Designing a minibinder against an Omnitrophica dTTP/UTP pyrophosphatase

The site on this dTTP/UTP pyrophosphatase, from an Omnitrophica bacterium, posed a mixed chemical problem. A binder had to meet a strand offering backbone hydrogen bonds and charges of both signs, along with a neighboring helix where hydrophobic side chains lay among histidines and glutamates. All structures and binding effects described here were predicted by computation, not measured.

Target sequence: MEKEIILASRSPRRKELLKNTGLRFKVIPSSIDEIAASCLAPEHHAIHLALSKAEEVAKRHGRGIIIAADTIVVFHNKIFGKPRDIAHAEKMLASLSGTTHYVYTAIAVIDAKTGKRIVDIDKTKITTRKIPVSQIKVLALRNHDKAGGYAVQENADILVKKMQGDYYNVVGLPLSKLKKVLALFSVEIKDT

Starting minibinder, 81 residues: QDDDSLILDTAGVDIYLEILRNFADAAERGDAEAFLDEVERAARALKNPRAVEFFSSLVRYLRELARDPRITREDLKRSFR

Backbone model:
Amino acid sequence: MEKEIILASRSPRRKELLKNTGLRFKVIPSSIDEIAASCLAPEHHAIHLALSKAEEVAKRHGRGIIIAADTIVVFHNKIFGKPRDIAHAEKMLASLSGTTHYVYTAIAVIDAKTGKRIVDIDKTKITTRKIPVSQIKVLALRNHDKAGGYAVQENADILVKKMQGDYYNVVGLPLSKLKKVLALFSVEIKDT
Amino acid sequence: QDDDSLILDTAGVDIYLEILRNFADAAERGDAEAFLDEVERAARALKNPRAVEFFSSLVRYLRELARDPRITREDLKRSFR
């Protein structure tokens, strides 16, 4: 019997990544306040939000395997989350231009029926090119819905000088770690 | 080589949620150090080096936060509730 799988995320990128694994799933977005204040260090902040999203959906839906994630960009121990607007995205991109920083994505998986819960986190080191001011505005217009105000899927040539770690982690769902976690819930996915 | 162990299983998540629910109140009562000592003991019982390191790092951060006179009770409750 196949278990019901639920992606607790609005992210089109996460939906596409999970779809490409061949897994059948529903999307039930979480309804937590993701901008709530947090005193936590960056890694713990990402884990907290991923877990909170998964728990909220698991409680509300009451069944199935719930998959949630949270992605942050960290530079000089500061979290660069989702920009509020395009101007904020420009400022974030300017701050991250020509730098080495980290992308973390935490994942949380919950069996809503049994209460089994597993959390993990992946980390990718990114070195960006120095981005011309004219290109910052273009990238901010395209990508203001993403942590740090940038996307590697469409813009790697302009943006990325070096990437050390999992590409899918930077996109928003670390598929290698997710595969290992889902196996513990008797859910198999294909390598991509 | 990547480490294949996961960071938190169900028992680890239970400890983490206990911290989120109770740390602010423990700090308010002046019990933060004792509370965090118990967290570290519970975490070691997990027998998972990644989980032990995760909680060690978290406890160190929370001890600093509890000792900071600029951090109020309301600040802690907002952050952990």

The binder's N-terminal loop ran along target residues Arg117 to Asp120. Its first helix lay against the target's His48, Leu51 and Arg117, its third covered His44 and Ile47, and its third and fourth met the target loop at Cys39 and Leu40. Each mutant was made from and compared with the parent sequence, meaning the best design up to that point.

Mutant 1. With aspartate in place of Thr10 and alanine in place of Val13, both in the binder's first helix, predicted affinity fell. Asp10 kept the hydrogen bonds to the target's Arg117 backbone and added contact with Lys116, but Ala13 no longer reached target Leu51. Reduced hydrophobic cover may have contributed, although this mutant could not separate the swaps.

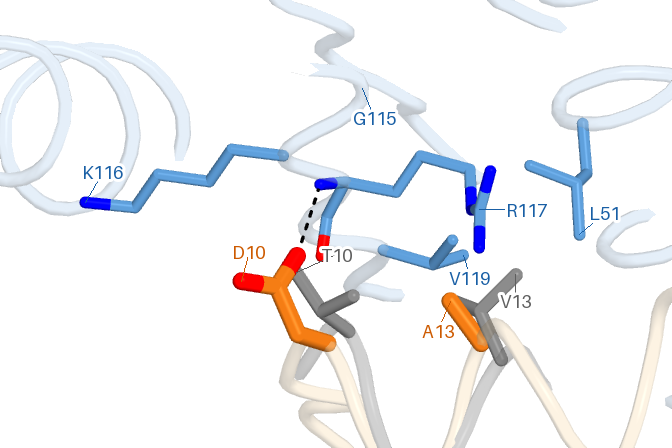
Aspartate in place of Thr10 and alanine in place of Val13 near target Leu51, Lys116 and Arg117, with old side chains gray, new ones orange and target residues blue. Here and below, any dashes link polar atoms that lie close in one sampled model; the discussion ignores those that don't recur across predictions.

Mutant 2. Methionine in place of Leu58, in the binder's third helix, left predicted affinity about the same. The longer, flexible side chain still lay against target His44 and also reached Leu40. The position apparently accepted another nonpolar residue of similar volume, but the extra contact brought no clear benefit, and leucine stayed.

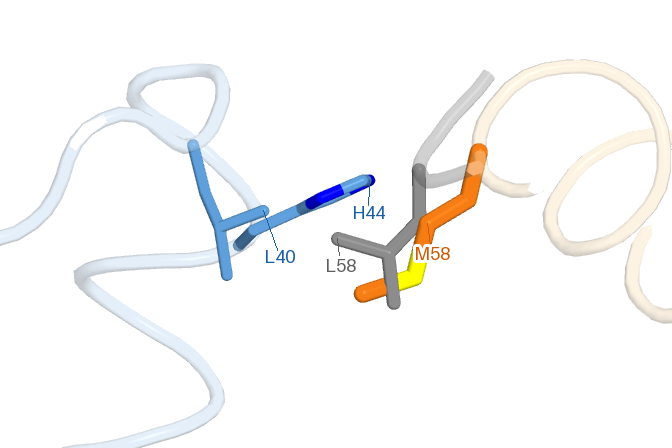
Methionine in place of Leu58, beside target Leu40 and His44.

Mutant 3. Leucine in place of Phe54 and isoleucine in place of Leu65, both in the third helix, made little difference to predicted binding. Leu54 still rested on target His44 and Ile47, and Ile65 on target Cys39. An aromatic ring therefore seemed dispensable at position 54 when the packing survived. Neither swap was kept.

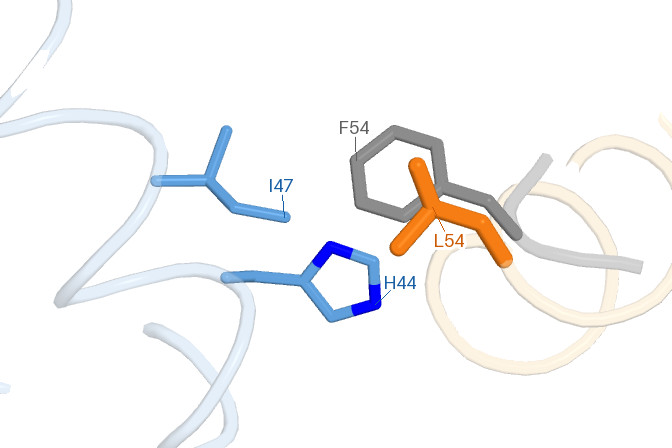
Leucine in place of Phe54, with target His44 and Ile47.

Mutant 4. Tyrosine in place of Asp14, in the first helix, was predicted to weaken binding. The aspartate had formed a salt bridge with target Arg117, whereas the neutral tyrosine found no lasting partner. The bridge from binder Arg50 to target Asp120 also disappeared, so lost charge pairing was a plausible cause.

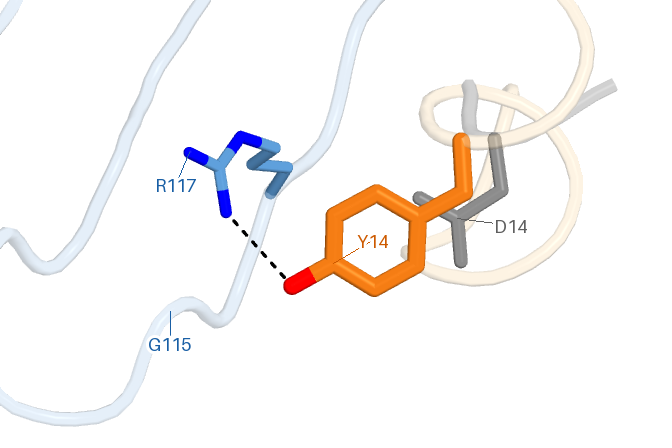
Tyrosine in place of Asp14, near target Gly115 and Arg117.

Mutant 5. Tyrosine in place of Leu17, also in the first helix, was predicted to strengthen binding. Leucine had touched target Leu51, while tyrosine lay against Glu55 and hydrogen-bonded to it. A ring tipped with a hydroxyl probably suited this border between nonpolar and charged surface. Nearby, binder Tyr16 gained a hydrogen bond to target His48. This mutant became the parent sequence.

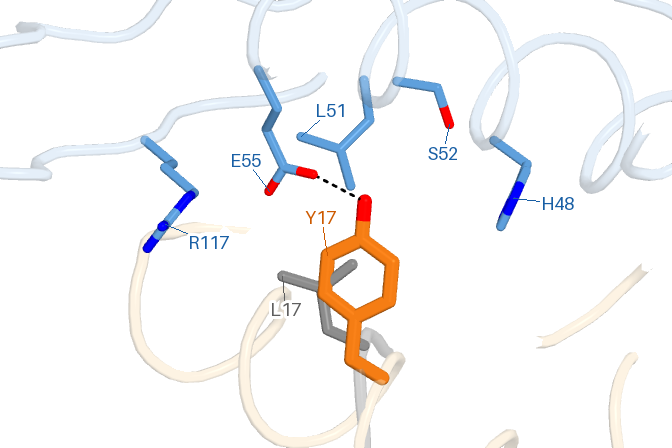
Tyrosine in place of Leu17, among target His48, Leu51, Ser52, Glu55 and Arg117.

Mutant 6. With arginine in place of Leu58, predicted affinity fell. Arginine still touched target His44, but the backbone hydrogen bond between the two positions was lost, as were the contacts of binder Tyr61 with target Ala41 and binder Phe80 with target Leu40. Since methionine had been tolerated, the charge or greater length of arginine may have unsettled this patch.

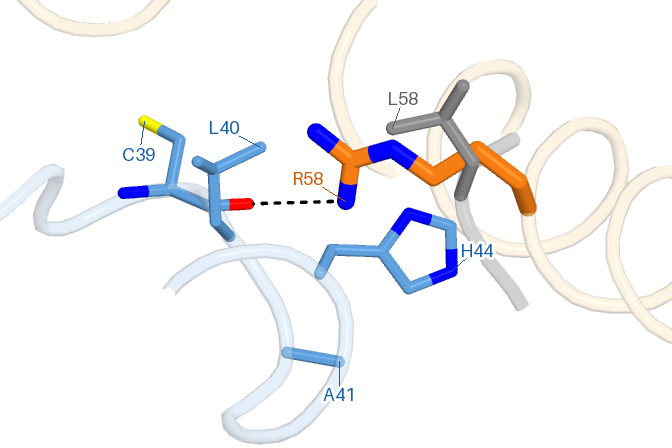
Arginine in place of Leu58, with target Cys39, Leu40, Ala41 and His44.

Mutant 7. Phenylalanine in place of Leu20, in the first helix, was predicted to diminish binding. The ring settled against target His48, which leucine had only grazed. However, binder Phe54 and Leu58 lost their backbone hydrogen bonds with target His44, suggesting that added bulk on one helix disturbed the seating of another.

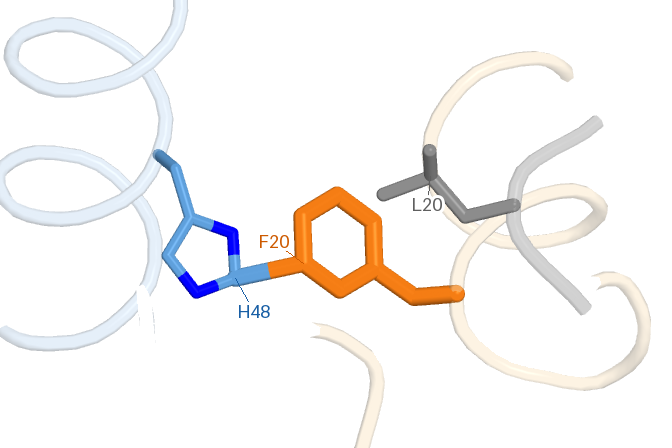
Phenylalanine in place of Leu20, beside target His48.

Mutant 8. With lysine in place of Ser5 in the N-terminal loop and asparagine in place of Phe54, predicted affinity fell sharply. Ser5 had only brushed target Asp120, and lysine made no persistent contact. The small, polar Asn54 lost target Ile47 and scarcely reached His44. That missing packing seemed the likelier cause, though neither swap was tested alone.

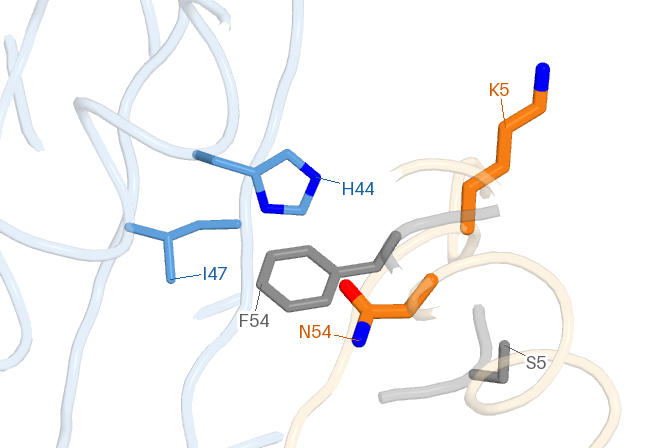
Asparagine in place of Phe54 and lysine in place of Ser5, with target His44 and Ile47.

Mutant 9. Arginine in place of Asp4, in the N-terminal loop, left predicted binding essentially unchanged and was not kept. Reversing the charge removed a salt bridge with target Lys180 and supplied no stable replacement. That bridge probably contributed little, as is common for charge pairs near a flexible chain end.

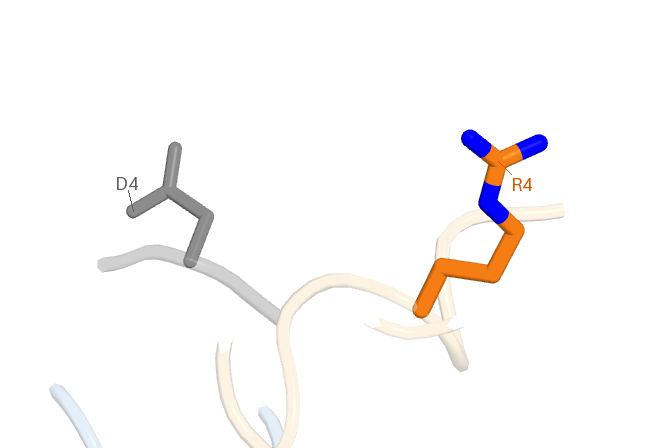
Arginine in place of Asp4, with the old binder laid onto the new pose and no target residue near enough to draw.

Mutant 10. With leucine in place of Tyr61, in the third helix, predicted affinity held roughly level. Leucine gave up both the packing and the hydrogen bond with target Cys39 but stayed against Leu40 and Ala41. Nonpolar cover of this loop appeared to be sufficient. The parent sequence retained tyrosine.

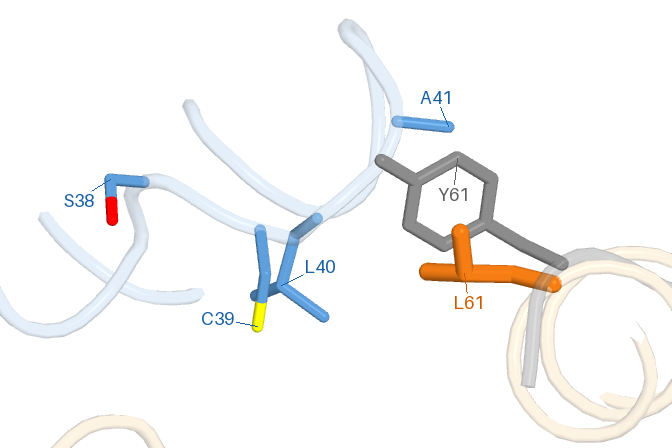
Leucine in place of Tyr61, along target Ser38, Cys39, Leu40 and Ala41.

Mutant 11. Asparagine in place of Thr10, together with alanine in place of Arg50 in the third helix, was predicted to weaken binding. Asn10 kept the bonds to the target's Arg117 backbone and added one to Gly115. Ala50 lost arginine's salt bridge with target Asp120 and its hydrogen bond to the Ile121 backbone, while removing a positive charge near Lys177. The losses may have outweighed the gains, but each swap's share remained unknown.

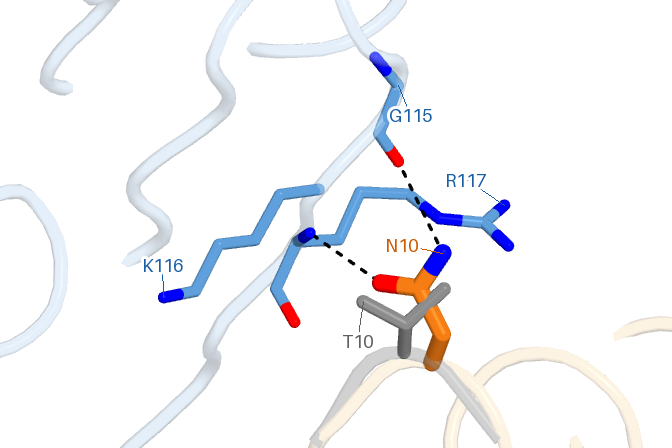
Asparagine in place of Thr10, beside target Gly115, Lys116 and Arg117.

Mutant 12. Aspartate in place of Phe54 and threonine in place of Ser79, the latter in the fourth helix, brought a large fall in predicted affinity. Asp54 kept a backbone hydrogen bond with target His44 but lost the packing against His44 and Ile47. The binder shifted, its residue 79 moved from target Cys39 to Ile35, and its Tyr17 lost the bond to target Glu55. A carboxylate was probably a poor match for the patch phenylalanine had covered, though threonine could have contributed.

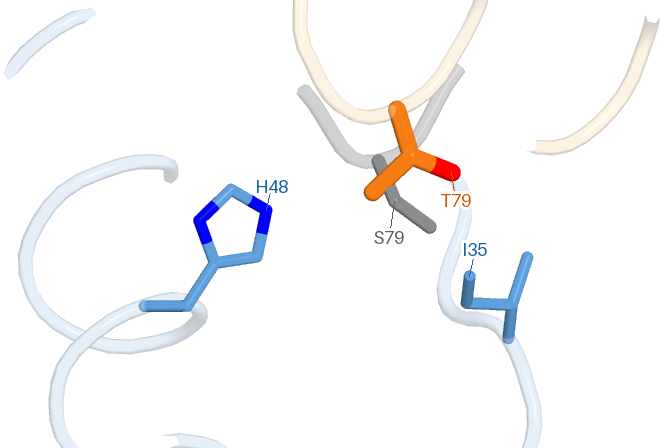
Threonine in place of Ser79, with target Ile35 and His48 and the old binder laid onto the new pose.

Mutant 13. Isoleucine in place of Phe54 and alanine in place of Ser57, a helical turn apart, were predicted to diminish binding greatly. Ile54 failed to pack against target His44 and Ile47, and Ala57 lost serine's hydrogen bond to that histidine. The binder shifted again, breaking the bonds from its Tyr16 and Tyr17 to target His48 and Glu55. Since leucine had been tolerated at position 54, isoleucine's branching near the backbone may have fitted poorly, but its effect could not be separated from alanine's.

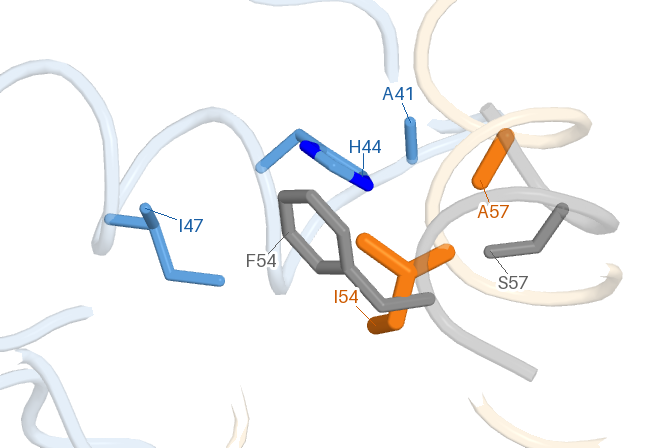
Isoleucine in place of Phe54 and alanine in place of Ser57, near target Ala41, His44 and Ile47.

Mutant 14. Arginine in place of Ile7, in the N-terminal loop, and aspartate in place of Ser57 were predicted to boost binding. Position 7 traded packing against target Ile47, Val119 and Asp120 for a salt bridge and a backbone hydrogen bond with Asp120, which binder Arg50 no longer bridged. Binder Ser5, Leu6 and Leu8 also gained contacts. A better anchored loop may have offset the like charges now close together, Arg7 near target Lys180 and Asp57 near target Glu43. The contacts of Asp57 did not explain a gain, and neither swap was isolated. Both entered the parent sequence.

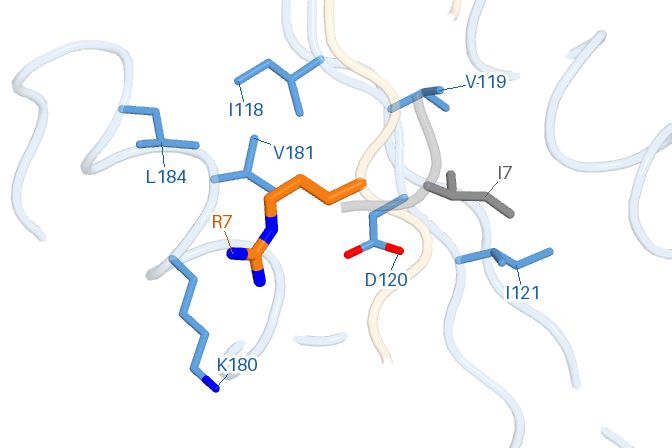
Arginine in place of Ile7, near target Val119, Asp120 and Lys180.

Mutant 15. With aspartate in place of Thr10 and tyrosine in place of Leu65, predicted affinity fell. Asp10 added a salt bridge with target Arg117, and Tyr65 touched target Cys39 as leucine had. The cost may have lain elsewhere, since binder Leu8 lost its packing against target Val119 and binder Tyr16 its hydrogen bond to target His48.

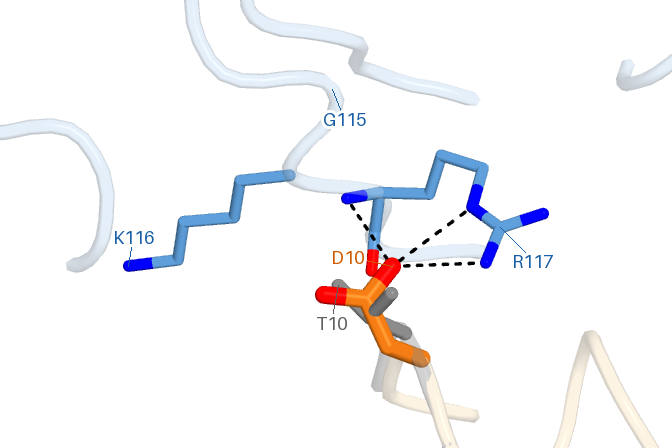
Aspartate in place of Thr10, with target Gly115, Lys116 and Arg117.

Mutant 16. Tyrosine in place of Leu65 and alanine in place of Ser79 were predicted to weaken binding severely. Tyr65 still met target Cys39, and position 79 made only glancing contact before and after. Binder Leu8 slipped off target Val119, and binder Phe54 lost its backbone bond with target His44. The contacts at the swapped positions did not explain so large a drop.

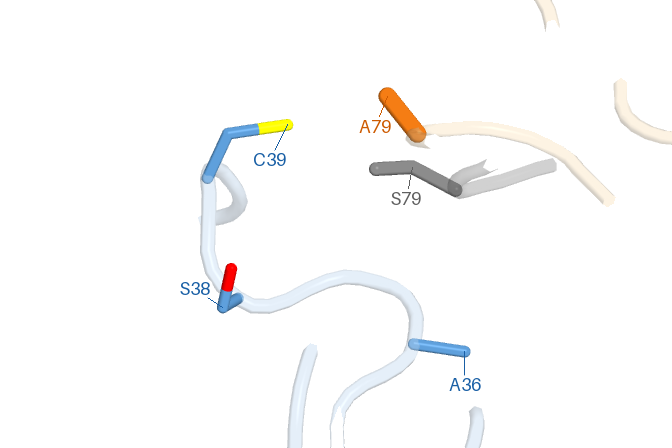
Alanine in place of Ser79, near target Ala36, Ser38 and Cys39.

Mutant 17. With aspartate in place of Thr10 as the only swap, predicted affinity fell. Aspartate gained a salt bridge with target Arg117 and contact with Lys116, but the hydrogen bond joining the two backbones at Arg117 was lost. So were the bridge from binder Arg7 to target Asp120 and the packing of binder Leu8 against target Val119. The earlier Asp10 mutants had kept that backbone bond and still fared worse, so rearrangement of the adjoining loop, seen in all three, was the more consistent explanation.

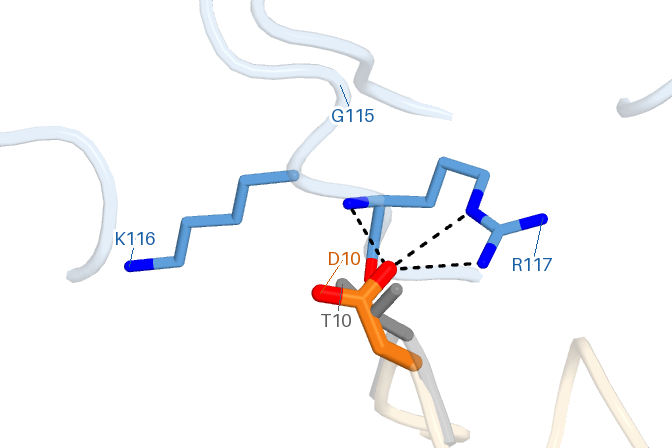
Aspartate in place of Thr10, beside target Gly115, Lys116 and Arg117.

The best design overall was mutant 14, which carried arginine in place of Ile7, tyrosine in place of Leu17 and aspartate in place of Ser57. Its predicted affinity was higher than that of the starting design, and its interface was modelled with confidence.

Final sequence: QDDDSLRLDTAGVDIYYEILRNFADAAERGDAEAFLDEVERAARALKNPRAVEFFSDLVRYLRELARDPRITREDLKRSFR

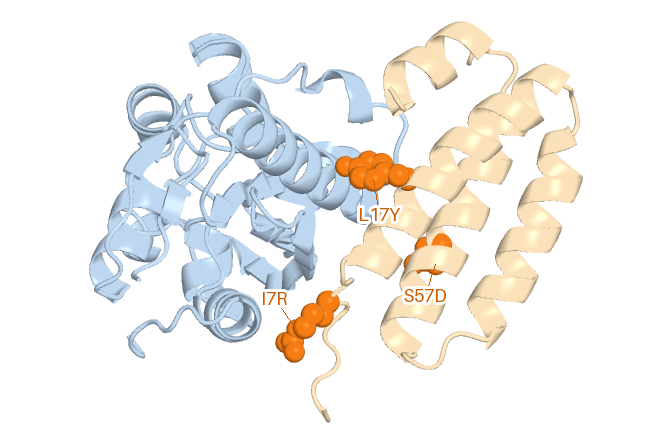
The whole final complex, with the target pale blue, the binder pale orange and the side chains that differ from the start as orange spheres.

Along the target strand, the predictions favored a binder loop held by backbone hydrogen bonds from Leu8 and Thr10 to target Val119 and Arg117, with arginine at position 7 facing Asp120, although that arginine was tested only alongside Asp57. On the first helix they favored tyrosine at position 17 reaching target Glu55, the only gain traced to a single swap, while Val13 and Tyr16 covered target Leu51 and His48. On the third helix they favored nonpolar side chains of suitable shape: phenylalanine or leucine at 54 over target His44 and Ile47, leucine or methionine at 58, tyrosine or leucine at 61, and leucine or isoleucine at 65.

The predictions disfavored aspartate at binder position 10, tyrosine at 14, phenylalanine at 20 and arginine at 58, each tested alone. Paired swaps cast strong suspicion on asparagine, aspartate and isoleucine at 54, and also argued for caution with tyrosine at 65, alanine at 13 or 50, and changes to Ser79. A new contact often failed to raise predicted affinity when it came at the expense of the loop's hold on the strand or the fit around target His44.